Client: What is the target, and where does the binder sit?

Consultant: It is a HIT domain-containing protein from unclassified Candidatus Latescibacteria, possibly just one domain of it. The site is an exposed strand edge and the helices beside it. All structures and outcomes here are computed, not measured.

Client: The target sequence is MKRIYAPWRYEYLISAKKEDECLFCELAKGGDVRSKWILHRGKLWYVVLNIYPYTSGHIMVVCNRHIESFSELTPEENTEFMGLMSRSEKAIKKAYRPHGINVGANLGRSAGAGIVGHLHIHLVPRWHGDTNYMTAIGETRVVSEDLEESYEKLKSSF

The starting 63-residue minibinder is GALVPMNMFFRLDRKDLDNVLRFMKQLAKALGYKRYRITVKPNPDDPDGDIMDVFITLFPPDN

Co-folded model of the target and the binder:
Amino acid sequence: MKRIYAPWRYEYLISAKKEDECLFCELAKGGDVRSKWILHRGKLWYVVLNIYPYTSGHIMVVCNRHIESFSELTPEENTEFMGLMSRSEKAIKKAYRPHGINVGANLGRSAGAGIVGHLHIHLVPRWHGDTNYMTAIGETRVVSEDLEESYEKLKSSF
Amino acid sequence: GALVPMNMFFRLDRKDLDNVLRFMKQLAKALGYKRYRITVKPNPDDPDGDIMDVFITLFPPDN
């Protein structure tokens, strides 16, 4: 079984303790400068670049509503999510041709004590051997692509 | 495009496990994966035993 890296390494840097402080809510409204990194705004979800990427092409699929788990999704939210995951997987493959994709989320109470979690799912492109380069230097050091380059590669696929 | 391996990790409350597993099976189907493996373990850092770690591997076709 291949080792699985948790894609939320810097989650505490963007997490909020109250909904009125939630970055993901502000991005849903278009109220933050980081909304320029949004690749797609759907009816019920949006897709955005992770600005602290684990690897090039690290993106997040984020629910517009501030909910904490998949159990809270409406049927329409569920249907749109499935489509966006498919579109995101295809976009990553076209732009980066990775050897694999890691997907992950912390849901509900597991988002951390005193933190009001906002449902979002990470997709992280992976390449053979990227684990061997990550030991002492940190995984972000192997990411040479800037956010504007990532945006240009991915935007047209949405 | 050809499918690539997809490794999924979710950390969740035990109460949500059945719903998340159903959701992930729907996702695998929607993405076109026919074969997957699921491993569920209690999170070792949760003394109450309420938090579960769910590992899912989606396998591309063998051809």
């Amino acid at each position: 079984m291949k080792r699985i890296y948790a894609p939320w390494r810097y989650e505490y840097l963007i997490s909020a303790k109250k909904e009125d402080e939630c970055l993901f809510c502000e991005l849903a409204k278009g109220g933050d400068v980081r909304s320029k990194w949004i690749l797609h705004r759907g009816k019920l979800w949006y897709v955005v670049l992770n600005i602290y990427p684990y690897t090039s092409g690290h993106i997040m699929v984020v629910c517009n509503r501030h909910i904490e788990s998949f159990s809270e999704l409406t049927p329409e939210e569920n249907t749109e999510f499935m489509g966006l995951m498919s579109r995101s997987e295809k976009a990553i493959k076209k732009a980066y041709r990775p050897h694999g994709i890691n997907v992950g989320a912390n849901l509900g109470r597991s988002a951390g004590a005193g933190i009001v979690g906002h449902l979002h799912i990470h997709l992280v492109p992976r390449w053979h051997g990227d684990t061997n380069y990550m030991t002492a230097i940190g995984e972000t050091r192997v990411v040479s692509e800037d956010l504007e380059e990532s945006y240009e590669k991915l935007k047209s696929s949405f | 495009g050809a499918l690539v391996p997809m490794n999924m990790f979710f950390r969740l409350d035990r109460k949500d496990l059945d719903n998340v597993l159903r959701f992930m099976k729907q996702l695998a189907k929607a993405l076109g994966y026919k074969r997957y493996r699921i491993t569920v373990k209690p999170n070792p850092d949760d003394p109450d035993g309420d938090i579960m770690d769910v590992f899912i591997t989606l396998f591309p076709p063998d051809n």

How do they meet?

Consultant: In the model, the binder's first strand and the loop before it pair with the target backbone from I101 to L107. The binder's first helix lies against target F70, N78, M82 and M85.

Client: The first candidate makes the binder edits G1S, R14K and Q26E. G1's backbone hydrogen-bonds to target K93, Q26 bonds to target N78, and R14 has no steady partner.

Consultant: It is level with the start by the score, so the start stays. S1 and E26 preserve those bonds, E26 adds contact with target M82, and K14 remains free. Little changes chemically at the interface.

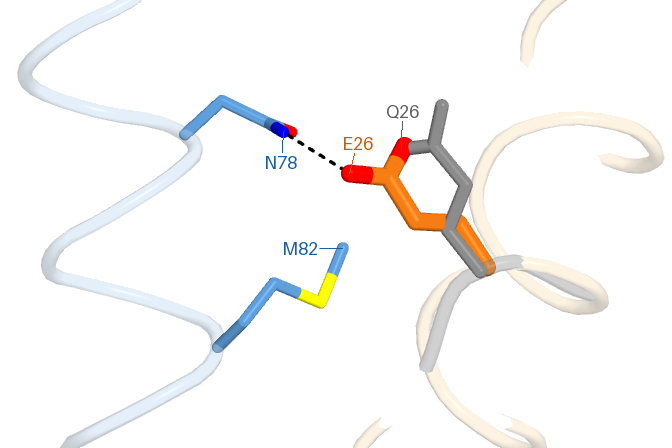
Q26E beside target N78 and M82, with the old side chain gray, the new one orange and target residues blue. Each close-up shows one of several predicted models, with close polar atoms joined by dashes; the discussion ignores those that don't recur across predictions.

Client: What about V4I? This loop valine rests on target K93, G100 and I101.

Consultant: The calculation has no preference. Isoleucine also reaches target P98, but the extra carbon brings no evident benefit, and the edit is not kept.

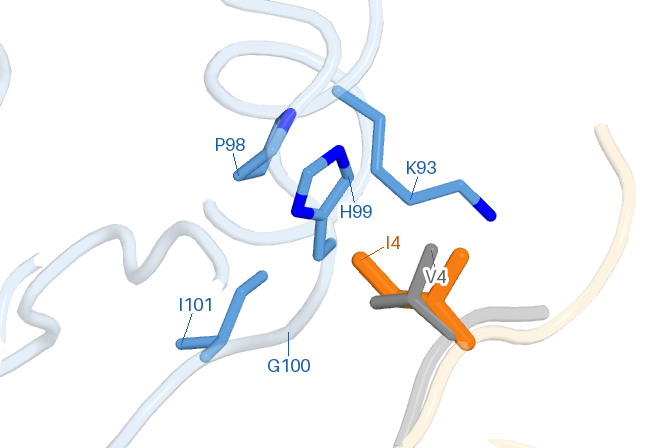
V4I with target K93 and P98 through I101.

Client: Take P5S, R11Y and D46Y. P5 pairs with the backbone of target I101. R11, on the strand, pairs with target A105 and L107 and contacts S110, while D46 grazes target R109.

Consultant: That candidate is disfavored by the calculation. S5 keeps its pairing and Y46 sits free. Y11 meets target A6 and R9 but gives up A105 and S110. Weaker strand pairing may be responsible, though no edit is isolated.

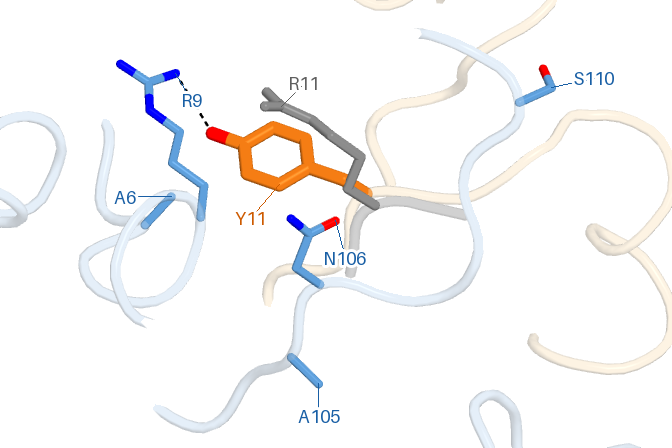
R11Y with target A6, R9, A105, N106 and S110.

Client: And F9M? F9 lies against target A6 and W8 and pairs with target V103 and A105.

Consultant: It ties by the score and is dropped. Methionine loses the side-chain packing but keeps the backbone bonds, which suggests they matter more here than the ring.

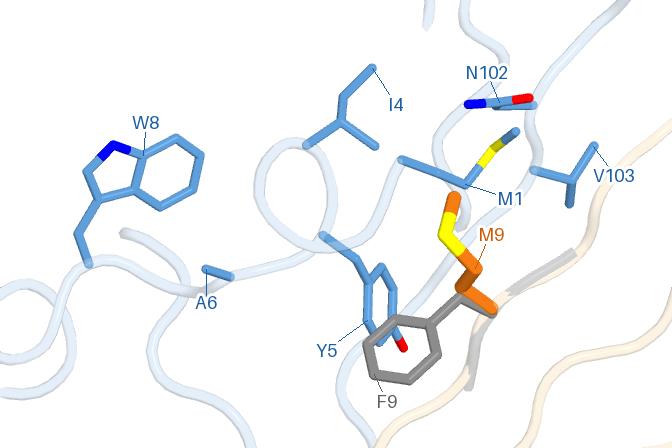
F9M with target residues including A6, W8 and V103.

Client: Suppose V4A, I51T and F55Y come together. V4 sits by target K93, G100 and I101, and I51, on the third strand, by target R109 and S110. F55 has no lasting contact.

Consultant: By the score, this is inferior. A4 and T51 hardly reach the target, Y55 stays free, and binder G1 loses its bond to target K93. Reduced nonpolar packing at either position could explain it.

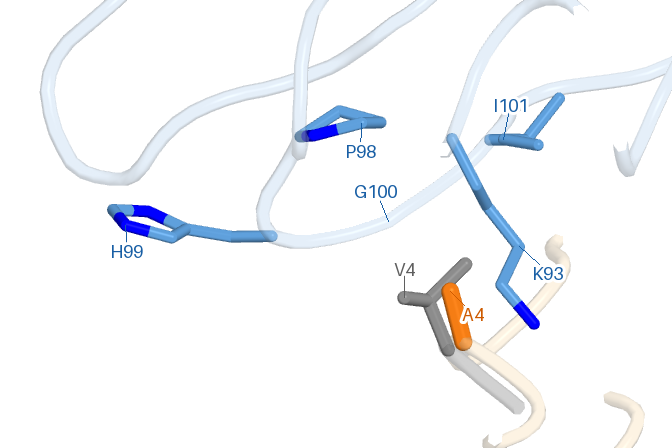
V4A with target K93 and P98 through I101.

Client: What if that free F55 alone changes, as F55D?

Consultant: The calculation rates it even, so it is not adopted. Aspartate finds no steady partner either, and the interface seems indifferent to this position.

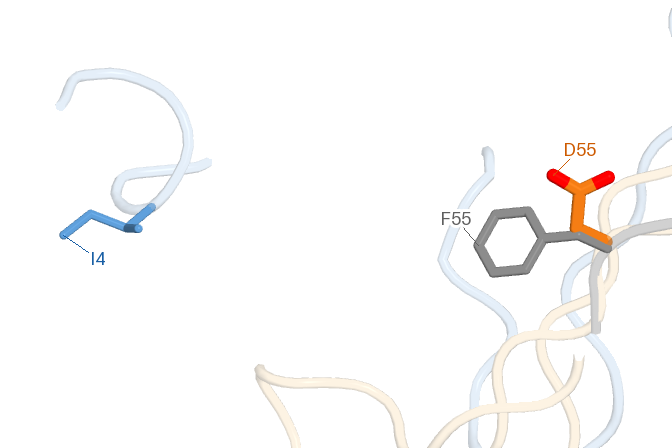
F55D near target I4.

Client: How does Q26E fare alone, given the helix glutamine's bond to target N78?

Consultant: Again the score is unmoved. E26 lies against target M82 without the N78 bond, so that bond looks dispensable. The start is still the best design so far.

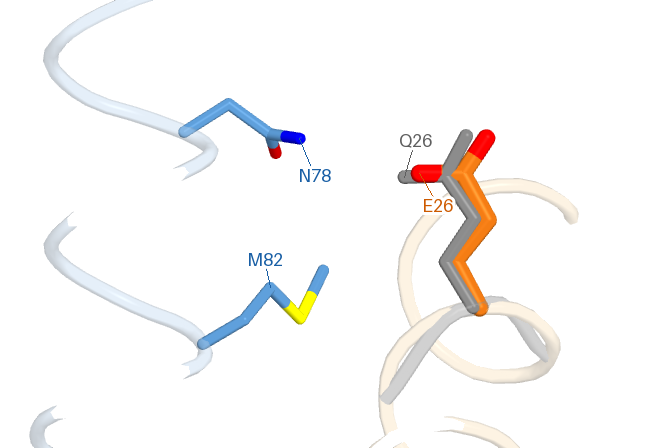
Q26E with target N78 and M82.

Client: Consider L3I, M8L and N19E. L3 brushes target E89 and K93, M8 on the strand touches target V103, and N19 on the helix touches target S71.

Consultant: The calculation strongly disfavors it. All three replacements keep the same partners, so the contacts do not explain the drop.

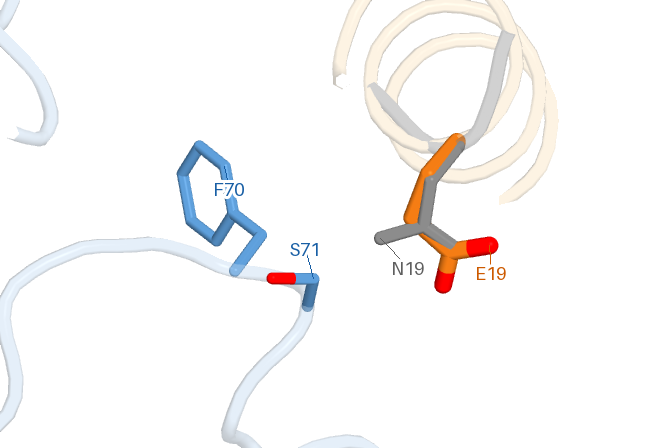
N19E with target F70 and S71.

Client: What does V20F do? This helix valine only just reaches target F70 and L107.

Consultant: It is favored by the calculation and becomes the best design so far. Phenylalanine settles against both residues, probably filling a hydrophobic space that valine is too short for. Binder Y33 also gains a hydrogen bond to target E89.

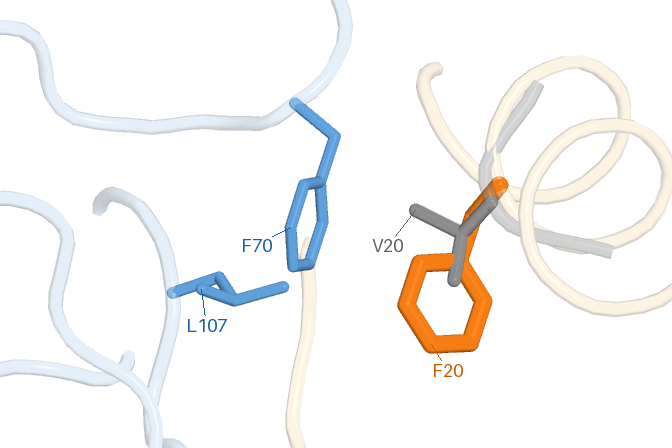
V20F with target F70 and L107.

Client: On that background, try F23M and L31F in the helix. F23 spans target F70, L73, N78, F81 and M82, and L31 meets target M85 and S86.

Consultant: This is far inferior by the score. M23 retains only F70, while F31 extends to target E89. Binder F20 loses target L107, and binder D13 loses its salt bridge to target R109. The helix may sit differently, but either edit could be the cause.

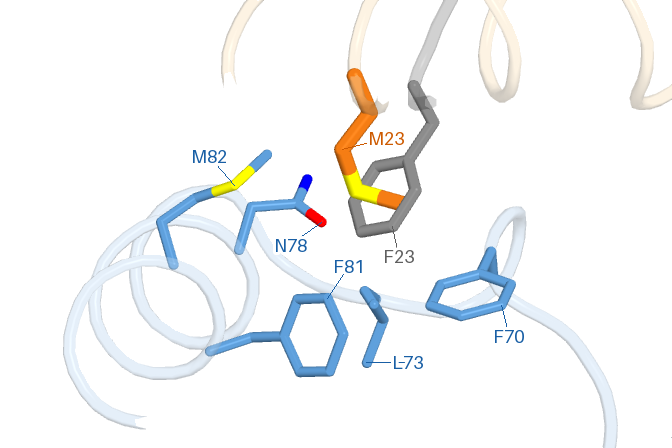
F23M with target F70, L73, N78, F81 and M82.

Client: Next are R11K, L27R and L31G. R11 pairs with target A105 and L107, L27 nestles against target F81, M82 and M85, and L31 against target M85 and S86.

Consultant: It is heavily disfavored by the calculation, and no reliable placement of the binder emerges. Plausibly, arginine brings charge into a greasy patch while glycine removes packing and loosens the helix.

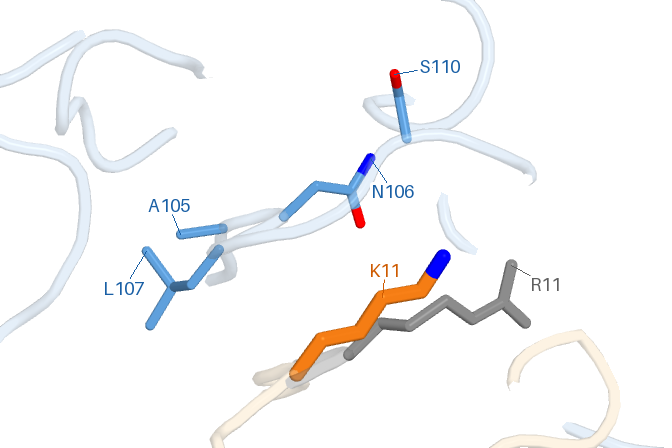
R11K with target A105, N106, L107 and S110.

Client: How about M6I, N19T and D50E? M6 touches target E89 and I101, N19 now only skims target S71, and D50 forms a salt bridge with target R109.

Consultant: The candidate is superior by the score, and all three edits carry forward. I6 contacts target V103 and T19 rests on target S71, although E50 loses the salt bridge. Binder F10 and R11 gain packing on target V103 and N106. Branched isoleucine suits a strand and may tighten the pairing, but the credit cannot be divided.

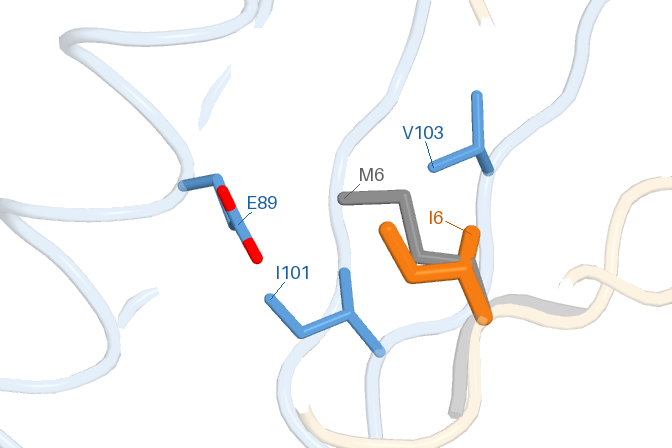
M6I with target E89, I101 and V103.

Client: Now P5E and L12A. P5 pairs with target I101, and L12, on the strand, leans on target L107.

Consultant: The calculation disfavors this pair. E5 keeps the backbone bond, but A12 scarcely reaches L107, and the new packing of binder F10 and R11 goes. The smaller side chain may contribute, as may losing proline's rigidity.

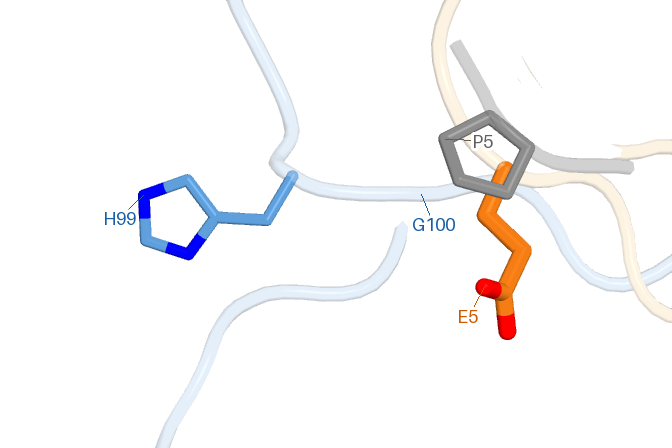
P5E with target H99 and G100.

Client: What of M8H and F23L? M8 contacts target V103, and F23 covers the target patch from F70 to M82.

Consultant: It is much inferior by the score, with no dependable bound arrangement to inspect. A polar histidine may suit V103 poorly, but its effect cannot be separated from leucine's.

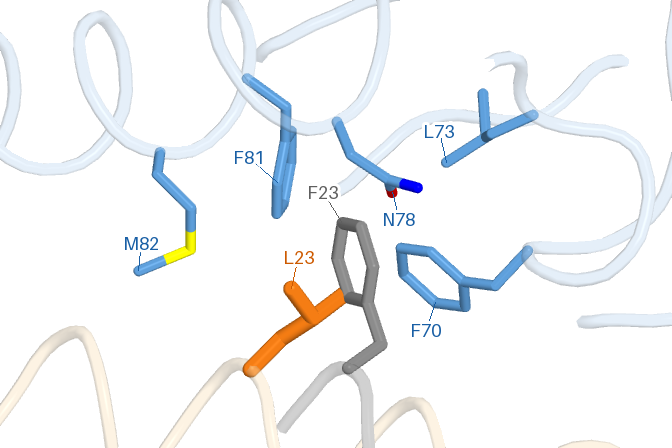
F23L with target F70, L73, N78, F81 and M82.

Client: And L12F with L31M, where the leucines touch target L107 and target M85 and S86, respectively?

Consultant: That is disfavored by the calculation. Both replacements keep their partners, and M31 adds target E89. However, binder V4, R11 and M24 lose packing on target H99, N106 and F70, so the new shapes may disturb the surrounding fit.

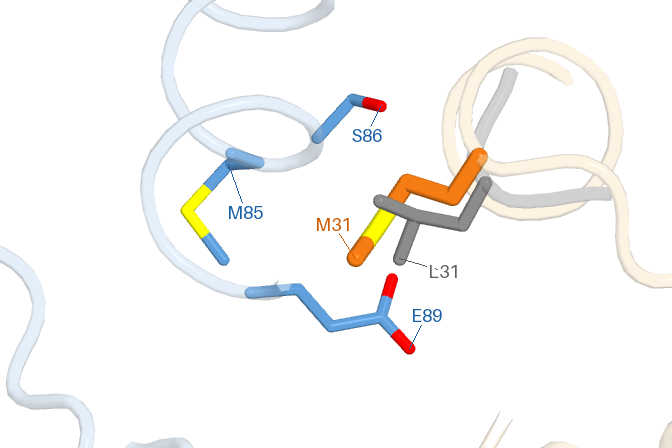
L31M with target M85, S86 and E89.

Client: Take F10E alone. F10 lies over the target strand at V103, G104 and A105.

Consultant: By the score it is far inferior. Glutamate hydrogen-bonds to target A105 and N106 but leaves V103, and binder F9 and R11 lose their backbone pairing with A105. A charge on this nonpolar surface probably disrupts the shared sheet.

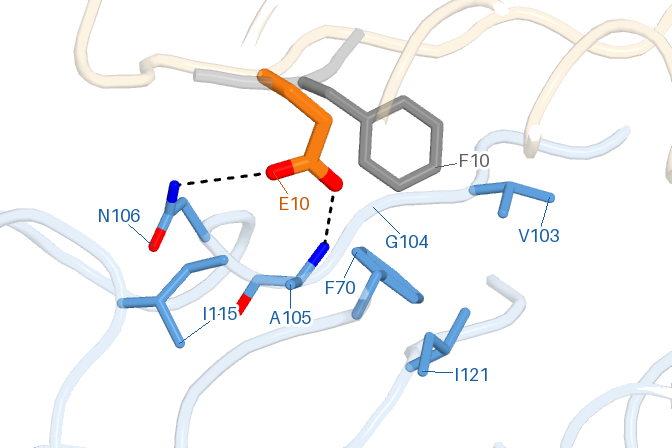
F10E with target F70, V103 through N106, I115 and I121.

Client: What happens with F23T and A30V? F23 still touches target F70, L73, N78, F81 and M82, and A30, further along the helix, touches M82.

Consultant: The calculation favors it, making it the best design so far. T23 keeps only F70, V30 stays on M82, and binder Q26 also reaches M82. Valine may fit that methionine more snugly, though neither edit is isolated. Since M23 loses the same contacts as T23, that loss alone does not explain the earlier drop.

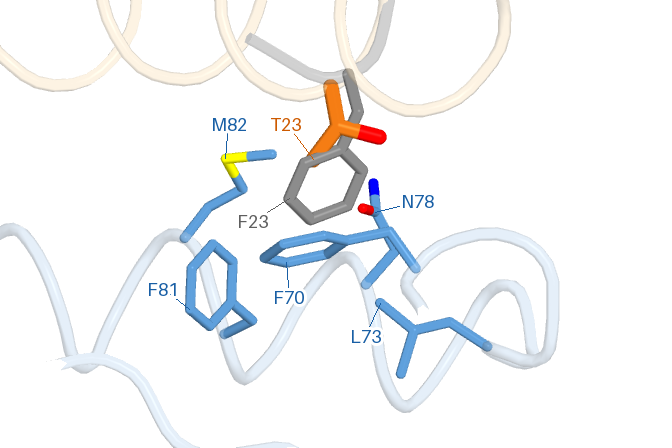
F23T with target F70, L73, N78, F81 and M82.

Client: Then Q26M and D48E? Q26 bonds to target N78 and touches M82, while loop residue D48 grazes target R109.

Consultant: The score is about the same, and neither is retained. M26 keeps only M82, and E48 has no steady contact. The N78 bond again seems optional.

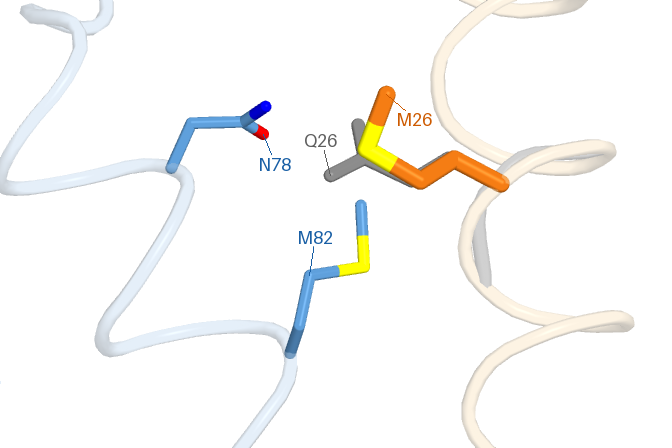
Q26M with target N78 and M82.

Client: And Y33F, at a loop tyrosine that now just brushes target E89?

Consultant: The calculation is neutral, so tyrosine stays. Phenylalanine makes no lasting contact, suggesting the hydroxyl adds little.

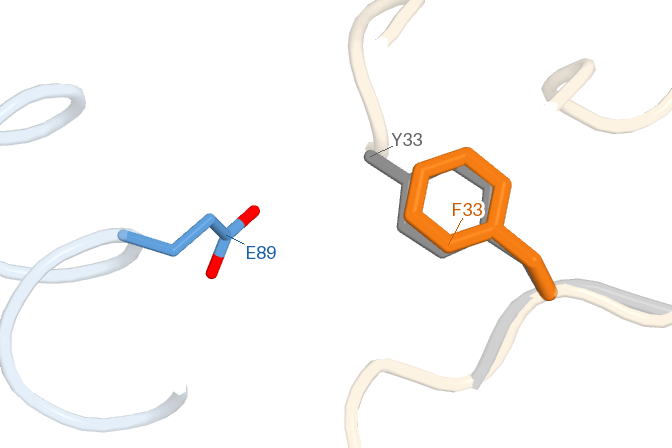
Y33F near target E89.

Client: Which design is best overall?

Consultant: The one carrying M6I, N19T, V20F, F23T, A30V and D50E. It is far superior to the start by the score, with a confidently predicted interface. Its sequence is GALVPINMFFRLDRKDLDTFLRTMKQLAKVLGYKRYRITVKPNPDDPDGEIMDVFITLFPPDN

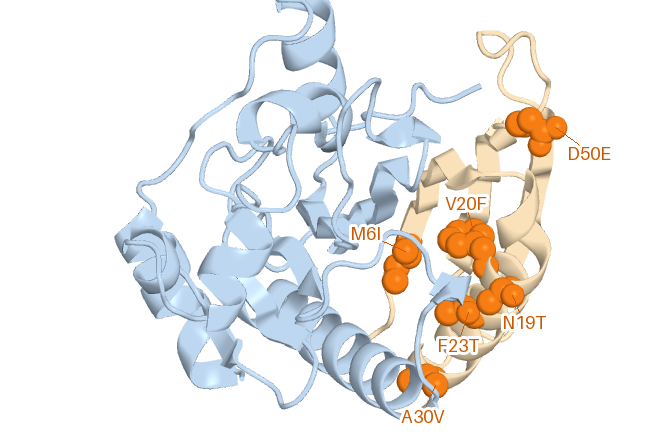
The final complex, with the target pale blue, the binder pale orange and side chains that differ from the start as orange spheres.

Client: So what does this target want from a binder?

Consultant: The predictions favor backbone pairing from binder positions 5, 7, 9 and 11 to target I101, V103, A105 and L107, supported by nonpolar side chains: V4, I6, M8, F10 and L12 on the binder. On the helix, they favor an aromatic at 20 against target F70, and aliphatic residues at 27, 30 and 31 along target M82, M85 and S86. Threonines at 19 and 23 belong to favored combinations, so position 23 need not be large. The side chains at 9, 26, 33 and 55 tolerate the changes tried.

The clearest thing to avoid is glutamate at 10, where new hydrogen bonds come at the expense of strand pairing. With less certainty, because those edits come in groups, the predictions also argue against alanine at 4 or 12, charge at 27, and replacing M8, R11 or L31.